The target is a small helix-turn-helix protein from Acidaminococcaceae, possibly one domain of a longer chain. Its binding site spans helices and neighbouring loops.

The target sequence is: MDILEKECRRIGLNIMFRRKELQMTQETLASLSGVSRSRISDIERGREVFKISSLMLIAEALQIDYRELLK

The binder is an antibody Fv with a heavy chain (HC) and a light chain (LC), starting as: VH: QVQLVETGGGLVQPGGSLRLSCEASEITLNSYFMTWVRQAPGKGLEWVSLIYPSGNTRLSDSLKGRFTVSRDNSKNTMNLEMNSLRAGDTAVYYCARLSVKKGGSFDVWGQGTTVTVSS VL: AIQLTQSPSSLSASVGDRVTITCQATHDIRSSLNWYQQKPGKAPKLLIYDASNLQTGVPSRFSGSGFGTTFTFTISSLQPEDIATYFCHQMENRTWIFGPGTKVEIK

This is the structural model for those sequences.
């Protein structure tokens, strides 16, 4: 697994765990972030390379600093 | 029991300004998405603005440039600053809490404060 | 942009009647629709979220259903205290949209 796949998968899991911690659906995250539900699903599964702007919008909706999602 | 109380409504002339405040009890506002919603006499509900827990804000497109939403964490208040007021801004203004676990619904509402724009 | 319509705009019914209100969205919003009650002179109150979930403390005579573009709100047995305007509500792309409302009265 290359570095890009490994990092996208890790970040995707951090997003999913935070969303579930807040008891938020993917539909609600999509609506609050402005990122489509299908892209949210792909990002969480580590199946999409995404822009940092998308990560920042997602993090804001998840009530967390986007840098925490990178850890 | 969570309560939201709006203040600052009143009578203002066209072109004037007002500042509304929403004070919360039993919750810390900076942990929630908070919103302003207005209702003109005899009309439906219209979303005005949102403030994120981060402090970032969004306003309805039709109100950008005239209204500003802000939060004072030390007073646990959310504010709506309204400028260049028009007759069409006459409404009851409600603050409300958004629930992320209830589909982005507004699960707590204040009783509202009335703004009247009249010459 | 998403728009919500409601039908009927108003209705009159007798105590004990079943009341049904419809909300239509211009695009598929899956289950992301909420319902509010606003009694005269009062703030709105959340009744139903995510199309069909009853908010805590709301009587079981209230229910909601639907998916996609068409949603229904039902009062199984209308009570005098249910005189109100009922609004559907939806969140899309960081904006919040309400239906125009349905006024419910007692005959």
């Amino acid at each position: 697994m290359d570095i890009l796949e490994k990092e996208c998968r890790r970040i995707g899991l951090n997003i999913m765990f935070r969303r579930k911690e807040l008891q938020m659906t993917q539909e609600t995250l999509a609506s609050l972030s402005g990122v489509s539900r299908s892209r949210i699903s792909d990002i969480e599964r580590g199946r999409e390379v995404f822009k940092i702007s998308s990560l920042m919008l997602i993090a804001e909706a998840l009530q967390i600093d986007y840098r925490e999602l990178l850890k | 029991q969570v309560q939201l109380v709006e203040t600052g409504g009143g009578l203002v002339q066209p072109g004037g300004s007002l500042r509304l405040s929403c004070e919360a009890s039993e919750i810390t506002l900076n942990s929630y998405f908070m919103t302003w919603v207005r209702q003109a006499p005899g009309k439906g509900l219209e979303w005005v603005s949102l403030i994120y827990p981060s402090g970032n804000t969004r306003l309805s497109d039709s109100l950008k440039g005239r209204f500003t939403v802000s939060r004072d964490n030390s007073k646990n208040t959310m504010n709506l600053e309204m400028n260049s007021l028009r007759a069409g801004d006459t409404a009851v203004y409600y603050c409300a809490r958004l629930s992320v676990k209830k589909g982005g619904s507004f699960d707590v509402w204040g009783q509202g404060t009335t703004v009247t724009v009249s010459s | 942009a998403i728009q919500l319509t409601q039908s009927p705009s108003s209705l009159s019914a007798s105590v004990g009647d079943r009341v049904t209100i419809t909300c239509q969205a211009t695009h598929d919003i899956r289950s992301s629709l909420n319902w509010y009650q606003q009694k005269p002179g009062k703030a709105p109150k959340l009744l139903i979220y995510d199309a069909s979930n009853l908010q805590t403390g709301v009587p079981s005579r209230f229910s909601g259903s639907g998916f996609g573009t068409t949603f229904t709100f039902t009062i199984s047995s209308l009570q005098p205290e249910d005189i109100a305007t009922y609004f559907c509500h939806q969140m899309e792309n960081r904006t919040w949209i309400f239906g125009p409302g349905t006024k419910v009265e007692i005959k």

Numbering runs sequentially along each chain. At the start, HC Phe33, HC Tyr52, LC Met91 and LC Arg94 surround the target's Leu32, with its Met24, Glu27, Glu60 and Gln63 among the other contacts. Every structure and outcome here is a computed estimate, and none has been measured. Each design edits the baseline, the best design so far.

## Design 1: HC 100 and LC 94

Does phenylalanine in place of HC Val100, with glutamine in place of LC Arg94, raise, lower or preserve binding? It is predicted to lower it.

The ring reaches target Leu22 as well as Met24, but HC Lys101 loses target Gln23. Glutamine keeps the backbone hydrogen bond to target Ser31 and trades packing against Leu32 for a bond to its backbone. The lost packing may outweigh these gains.

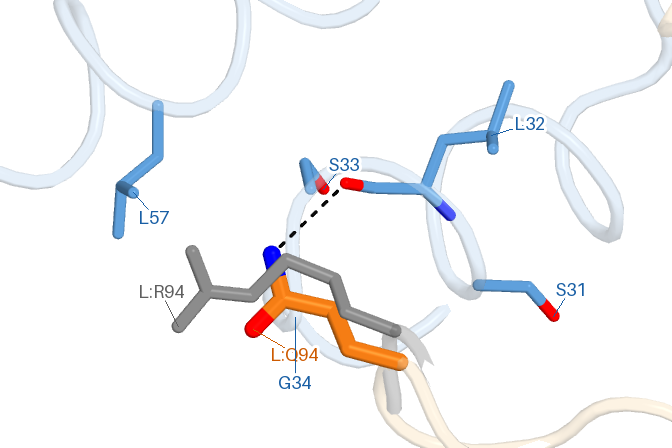
Glutamine in place of LC Arg94 near target Ser31, Leu32 and Ser33, with the old side chain gray, the new orange and the target blue. Here and below, any dashes link polar atoms that lie close in one sampled model; the discussion ignores those that don't recur across predictions.

## Design 2: HC 33 and LC 30

Does tyrosine in place of HC Phe33, with glycine in place of LC Arg30, outperform the baseline? No, predicted binding is far weaker.

Phenylalanine lies against target Leu32, Ala61 and Gln63, and arginine forms a salt bridge with target Glu27. The edited binder cannot be placed reliably, so a crowded hydroxyl and a missing charge are only possible explanations.

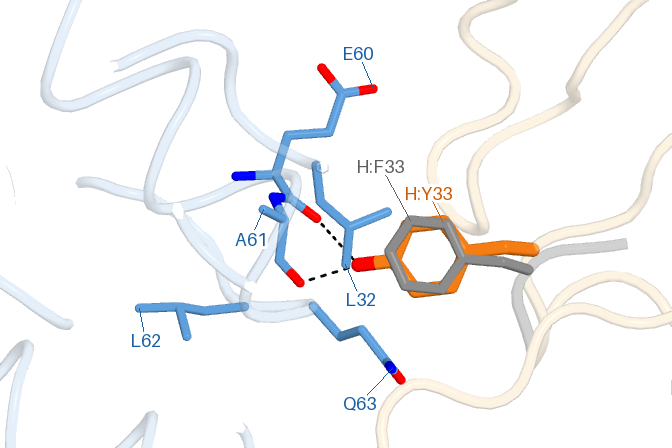
Tyrosine in place of HC Phe33, near target Leu32, Ala61 and Gln63.

## Design 3: HC 100 and LC 31

Do isoleucine in place of HC Val100 and tyrosine in place of LC Ser31 leave binding unchanged? Yes, the prediction is about the same.

Isoleucine extends valine's contact with target Met24 to Leu22, and tyrosine reaches target Glu27 from a previously idle position. LC Met91, however, loses target Thr28. The added contacts bring no clear benefit, so we keep the starting design.

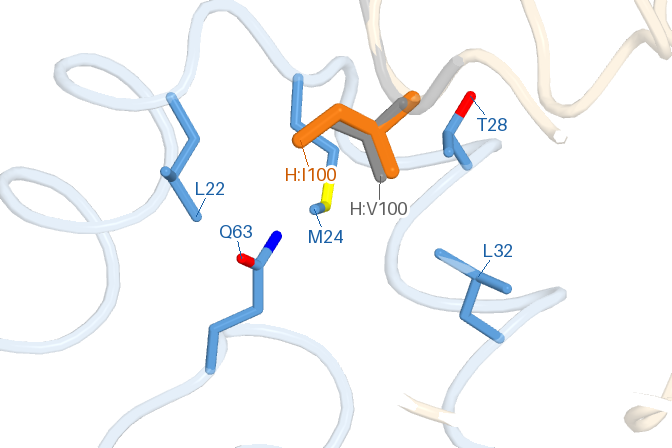
Isoleucine in place of HC Val100, near target Leu22 and Met24.

## Design 4: HC 54 and LC 95

With arginine in place of both HC Ser54 and LC Thr95, does binding rise, fall or hold? It is predicted to rise, and both edits enter the baseline.

Serine offers a hydrogen bond to target Glu60. The longer, positive HC Arg54 forms salt bridges with both Glu60 and Asp65 and lies along Gln63 and Ile64, although HC Asn56 loses its hold on Glu60. LC Arg95 makes no lasting contact, so pairing with the acidic patch is the likelier cause, though neither edit is tested alone.

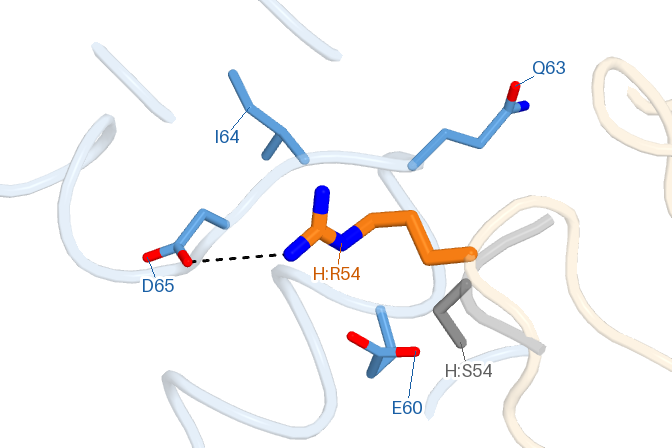
Arginine in place of HC Ser54, near target Glu60, Gln63, Ile64 and Asp65.

## Design 5: HC 31 and LC 32

Can tyrosine in place of HC Ser31 and aspartate in place of LC Ser32 beat this baseline? No, modelled binding is weaker.

Tyrosine only grazes target Gln63, as serine does, and the faint contact at LC 32 shifts from target Glu27 to target Ser31. Aspartate might be repelled by Glu27, but such marginal contacts explain little.

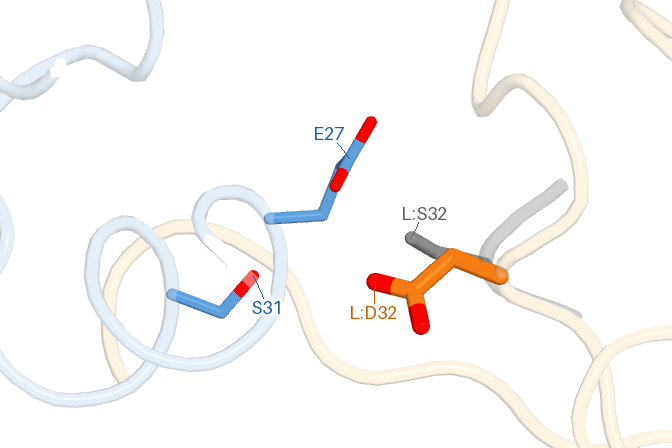
Aspartate in place of LC Ser32, near target Glu27 and Ser31.

## Design 6: HC 28

Is binding unchanged with proline in place of HC Thr28? Yes, it is predicted to stay about level.

Neither residue has a steady contact with the target. Proline restricts the backbone, which this loop seems to tolerate, but without a gain the edit is not carried forward.

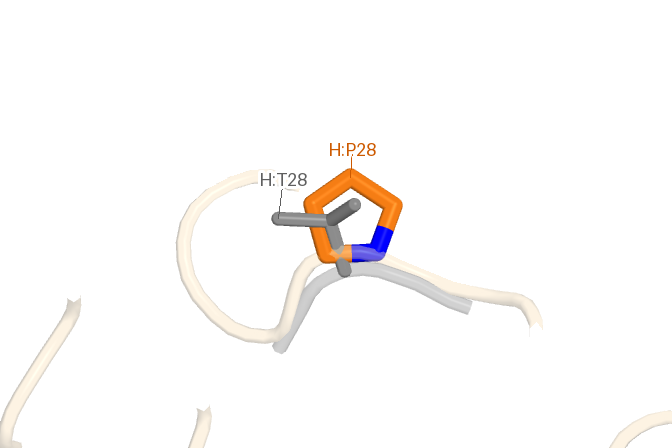
Proline in place of HC Thr28, with no target residue close enough to draw.

## Design 7: HC 52

Does asparagine in place of HC Tyr52 strengthen, weaken or preserve binding? It weakens predicted binding sharply.

Tyrosine hydrogen-bonds to the backbone of target Leu32 while resting against Glu60. The shorter asparagine hardly reaches Glu60, and HC Arg54 loses its salt bridge there too. Because this edit comes alone, we can pin the loss on it: a polar group apparently needs tyrosine's reach to be useful here.

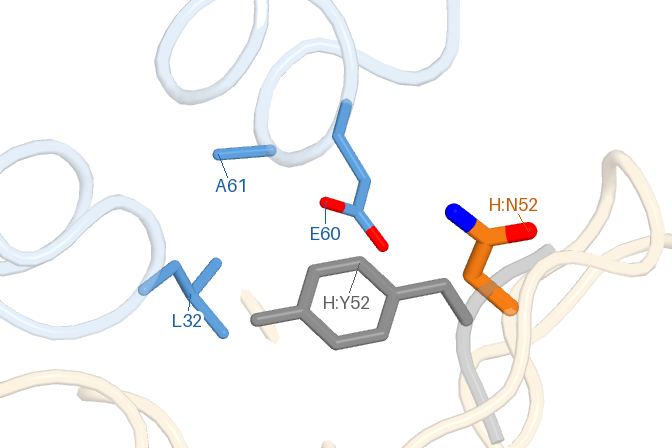
Asparagine in place of HC Tyr52, near target Leu32, Glu60 and Ala61.

## Design 8: HC 33 and HC 53

Does tyrosine in place of HC Phe33, now with leucine in place of HC Pro53, outperform the baseline? No, it falls far short in predicted binding.

Tyrosine swaps packing against target Ala61 for a hydrogen bond to its backbone, and leucine's backbone bonds to target Gln63. Yet HC Arg54 loses both salt bridges. The new bonds may come at the price of displacing a more valuable neighbour.

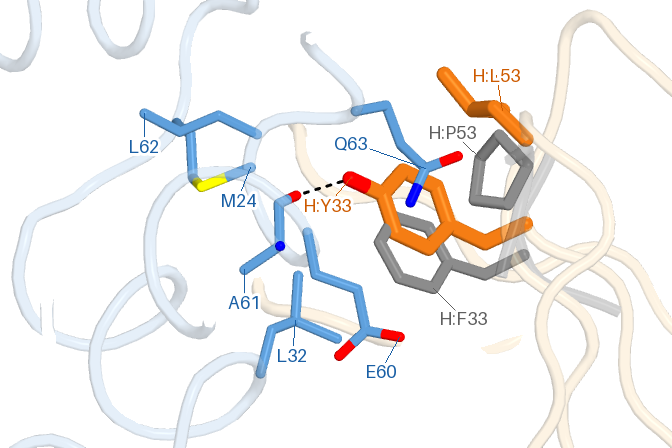
Tyrosine in place of HC Phe33 and leucine in place of HC Pro53, near target Leu32, Ala61 and Gln63.

## Design 9: HC 100 and LC 94

Do leucine in place of HC Val100 and aspartate in place of LC Arg94 leave binding as it is? No, computed binding drops steeply.

In the baseline, valine touches target Met24 and arginine lies along target Leu32 and Ser33. No dependable arrangement emerges for the new complex. Reversing the charge is the harsher change chemically, but we cannot separate the two edits.

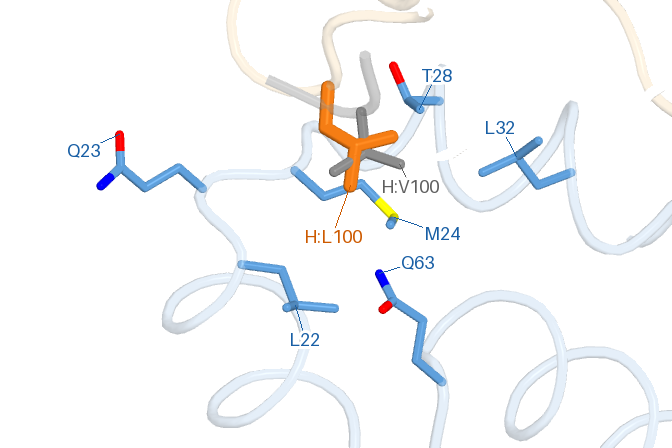
Leucine in place of HC Val100, near target Leu22, Gln23 and Met24.

## Design 10: LC 91 and LC 96

Does leucine in place of LC Met91, with aspartate in place of LC Trp96, raise, lower or preserve binding? It raises predicted binding, and we carry both edits forward.

Leucine keeps methionine's backbone bond to target Ser31 and its packing against Ser31 and Leu32, giving up Thr28. Aspartate loses tryptophan's contact with target Leu32, while HC Tyr52 gains target Ala61. Removing bulk may let the loops settle, but the contacts do not clearly explain the gain.

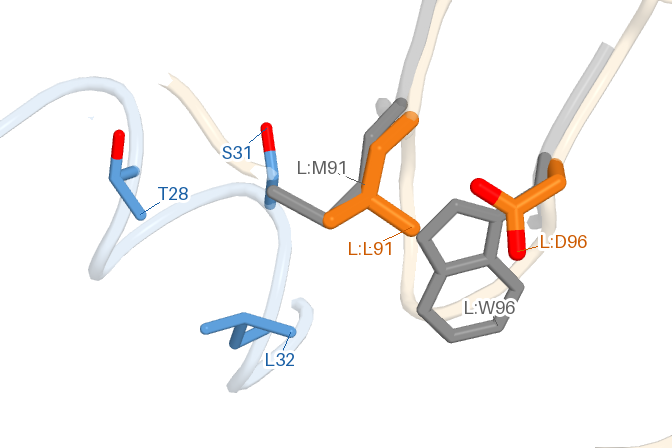
Leucine in place of LC Met91 and aspartate in place of LC Trp96, near target Thr28, Ser31 and Leu32.

## Design 11: HC 54 and HC 101

Can phenylalanine in place of HC Arg54 and methionine in place of HC Lys101 improve on the baseline? No, binding is expected to be much weaker.

Methionine touches target Gln23 just as lysine does. Phenylalanine still covers target Gln63 and Ile64, but an uncharged ring cannot form salt bridges with Glu60 and Asp65. This suggests that bulk alone is not enough at HC 54.

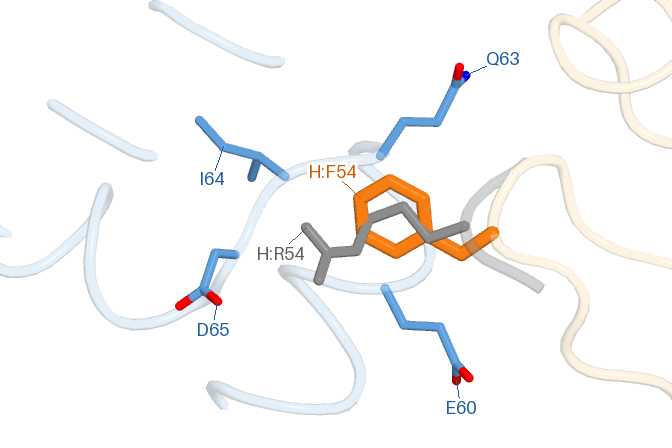
Phenylalanine in place of HC Arg54, near target Glu60, Gln63, Ile64 and Asp65.

## Design 12: HC 106

Does leucine in place of HC Phe106 leave binding unchanged? No, predicted binding goes up, and the edit joins the baseline.

Neither side chain makes lasting contact with the target, and HC Tyr52 even loses target Ala61, so the contacts offer no explanation. A smaller hydrophobic residue at the base of the third HC loop might alter how that loop sits.

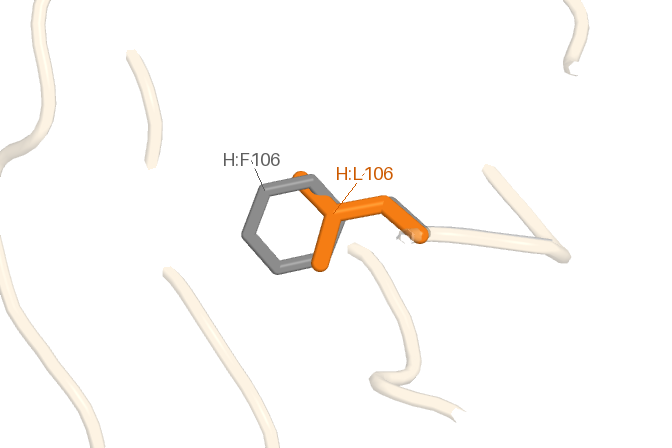
Leucine in place of HC Phe106, with no target residue near enough to show.

## Design 13: HC 52 and LC 94

With glutamate in place of HC Tyr52 and leucine in place of LC Arg94, does binding rise, fall or hold? It is predicted to fall a long way.

Both original residues contact target Leu32, and the edited complex is too uncertain to read. Glutamate plausibly hurts by removing the ring and putting a negative charge beside target Glu60, though leucine may contribute.

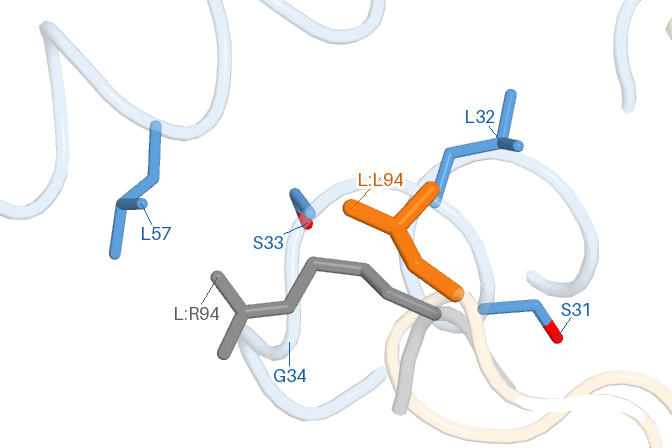
Leucine in place of LC Arg94, near target Ser31, Leu32 and Ser33.

## Design 14: LC 94

Does histidine in place of LC Arg94 outperform the baseline? No, the two are predicted to bind about alike, and arginine stays.

Histidine gives up packing against target Leu32 and Ser33 but retains the bond between its backbone and that of target Ser31. LC Asn93 adds a similar bond, perhaps compensating. A backbone contact can evidently outlast a change of side chain.

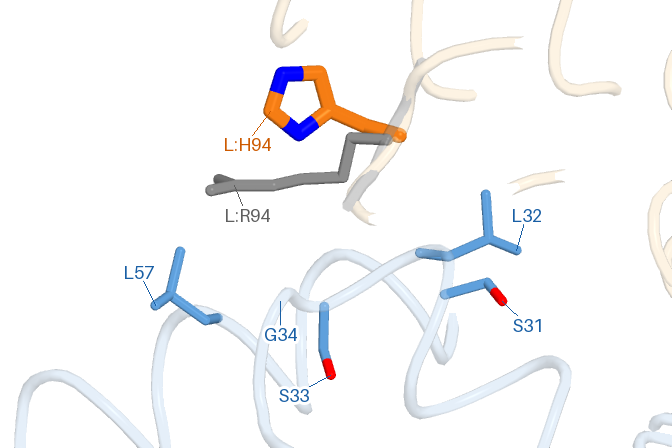
Histidine in place of LC Arg94, near target Ser31, Leu32 and Ser33.

## Design 15: HC 52 and LC 94

Is binding unchanged when histidine in place of LC Arg94 comes with leucine in place of HC Tyr52? No, modelled binding goes down sharply.

Histidine behaves as before, which points to leucine. It touches target Glu60 and Gln63 but has no hydroxyl for the Leu32 backbone. HC Arg54 also loses its salt bridge to target Glu60, and a new one from HC Arg58 apparently cannot make up for these losses.

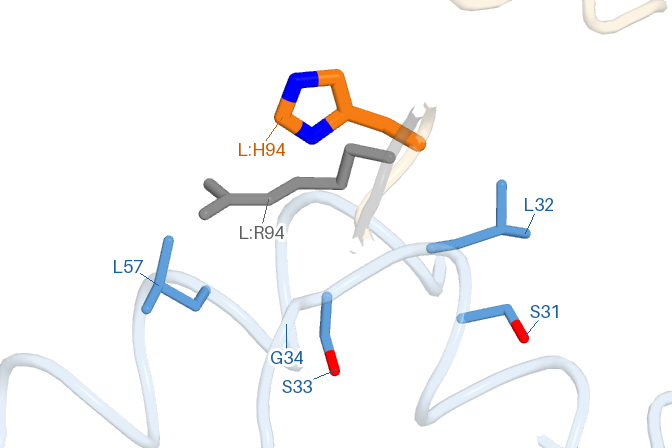
Histidine in place of LC Arg94, near target Ser31 through Gly34.

## Design 16: HC 100 and LC 91

Do tryptophan in place of HC Val100 and histidine in place of LC Leu91 raise, lower or preserve binding? They lower it in the prediction.

Tryptophan spreads beyond target Met24 to Leu22, Gln23, Thr28 and Leu32. Meanwhile, both LC 91 and HC Leu98 lose target Leu32, and HC Lys101 loses target Gln23. A broad ring may be a poor exchange for leucines fitted around a hydrophobic side chain.

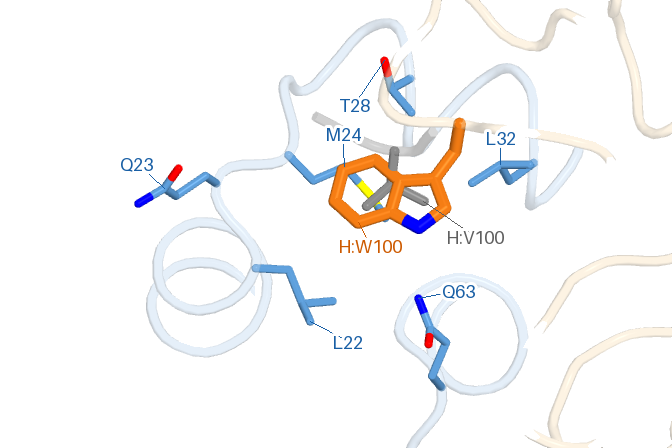
Tryptophan in place of HC Val100, near target Leu22, Met24 and Leu32.

## Design 17: HC 33 and HC 54

Does tryptophan in place of HC Phe33, with asparagine in place of HC Arg54, beat the baseline? No, it underperforms in computed binding.

Tryptophan keeps target Leu32 and Gln63 but loses Ala61. The short, neutral asparagine holds only target Gln63, giving up both salt bridges. HC Arg58 pairs with target Glu60 instead, which may cushion the loss.

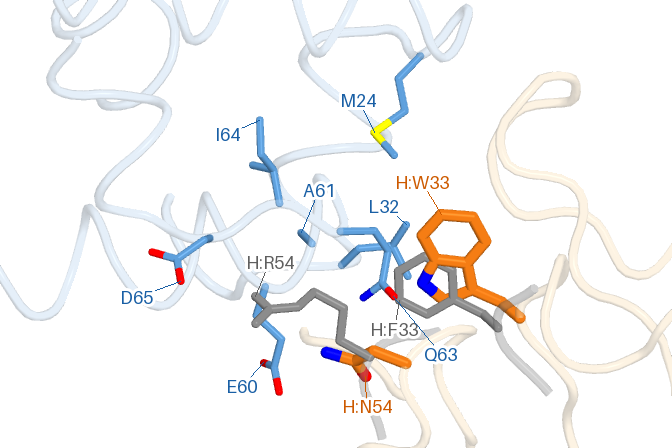
Tryptophan in place of HC Phe33 and asparagine in place of HC Arg54, near target Leu32, Glu60, Gln63 and Asp65.

## Design 18: HC 52 and HC 100

Do lysine in place of HC Tyr52 and leucine in place of HC Val100 leave binding unchanged? No, predicted binding is far lower.

Leucine keeps valine's contact with target Met24. Lysine gains a salt bridge to target Glu60, but HC Arg54 loses its own, and tyrosine's bond to target Leu32 disappears. The new charge seems merely to compete for a partner already taken.

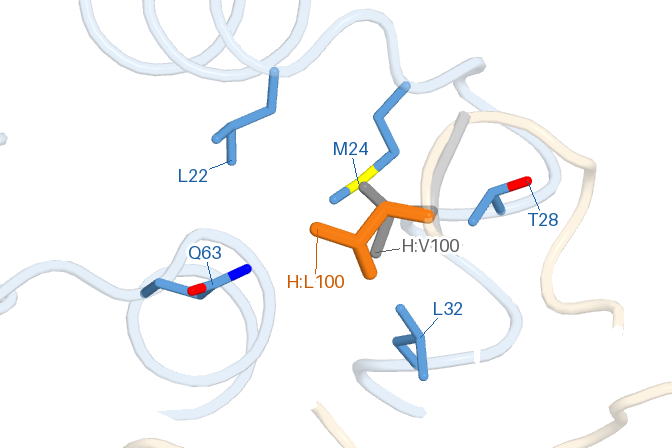
Leucine in place of HC Val100, near target Leu22, Met24 and Thr28.

## What the target wants

Design 12 is the best overall, with predicted binding far better than the start and a confidently modelled interface. It carries HC Arg54, HC Leu106, LC Leu91, LC Arg95 and LC Asp96.

Its sequence is: VH: QVQLVETGGGLVQPGGSLRLSCEASEITLNSYFMTWVRQAPGKGLEWVSLIYPRGNTRLSDSLKGRFTVSRDNSKNTMNLEMNSLRAGDTAVYYCARLSVKKGGSLDVWGQGTTVTVSS VL: AIQLTQSPSSLSASVGDRVTITCQATHDIRSSLNWYQQKPGKAPKLLIYDASNLQTGVPSRFSGSGFGTTFTFTISSLQPEDIATYFCHQLENRRDIFGPGTKVEIK

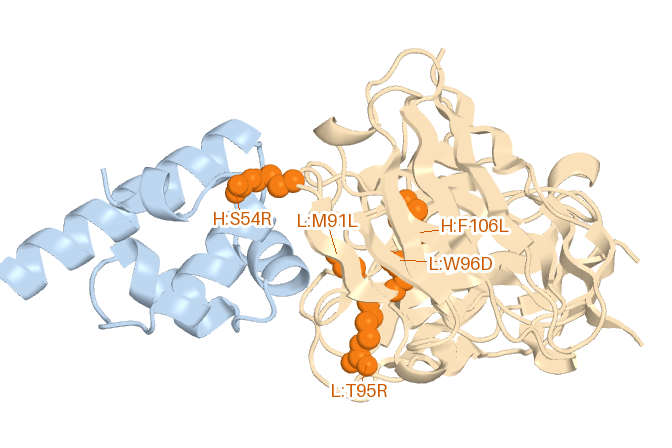
The whole final complex, with the target pale blue, the binder pale orange and side chains that differ from the start as orange spheres.

The predictions favor hydrophobic packing around target Leu32, supplied by HC Phe33, HC Leu98 and LC Leu91, along with backbone bonds from LC 91 and LC 94 to target Ser31. They most clearly favor tyrosine at HC 52, which spans the target's Leu32 backbone and Glu60; every design replacing it fares far worse. At the edges they favor long positive side chains, with HC Arg54 facing target Glu60 and Asp65 and, less certainly, LC Arg30 facing target Glu27.

Valine suffices at HC 100, histidine is tolerated at LC 94, and leucine is preferred to phenylalanine at HC 106, away from the target. On the weaker evidence of paired edits, the predictions discourage larger rings at HC 33, aromatics or leucine at HC 100, an acid at LC 94 and neutral residues at HC 54. Above all, they discourage gaining a new contact at the expense of HC Tyr52 or HC Arg54.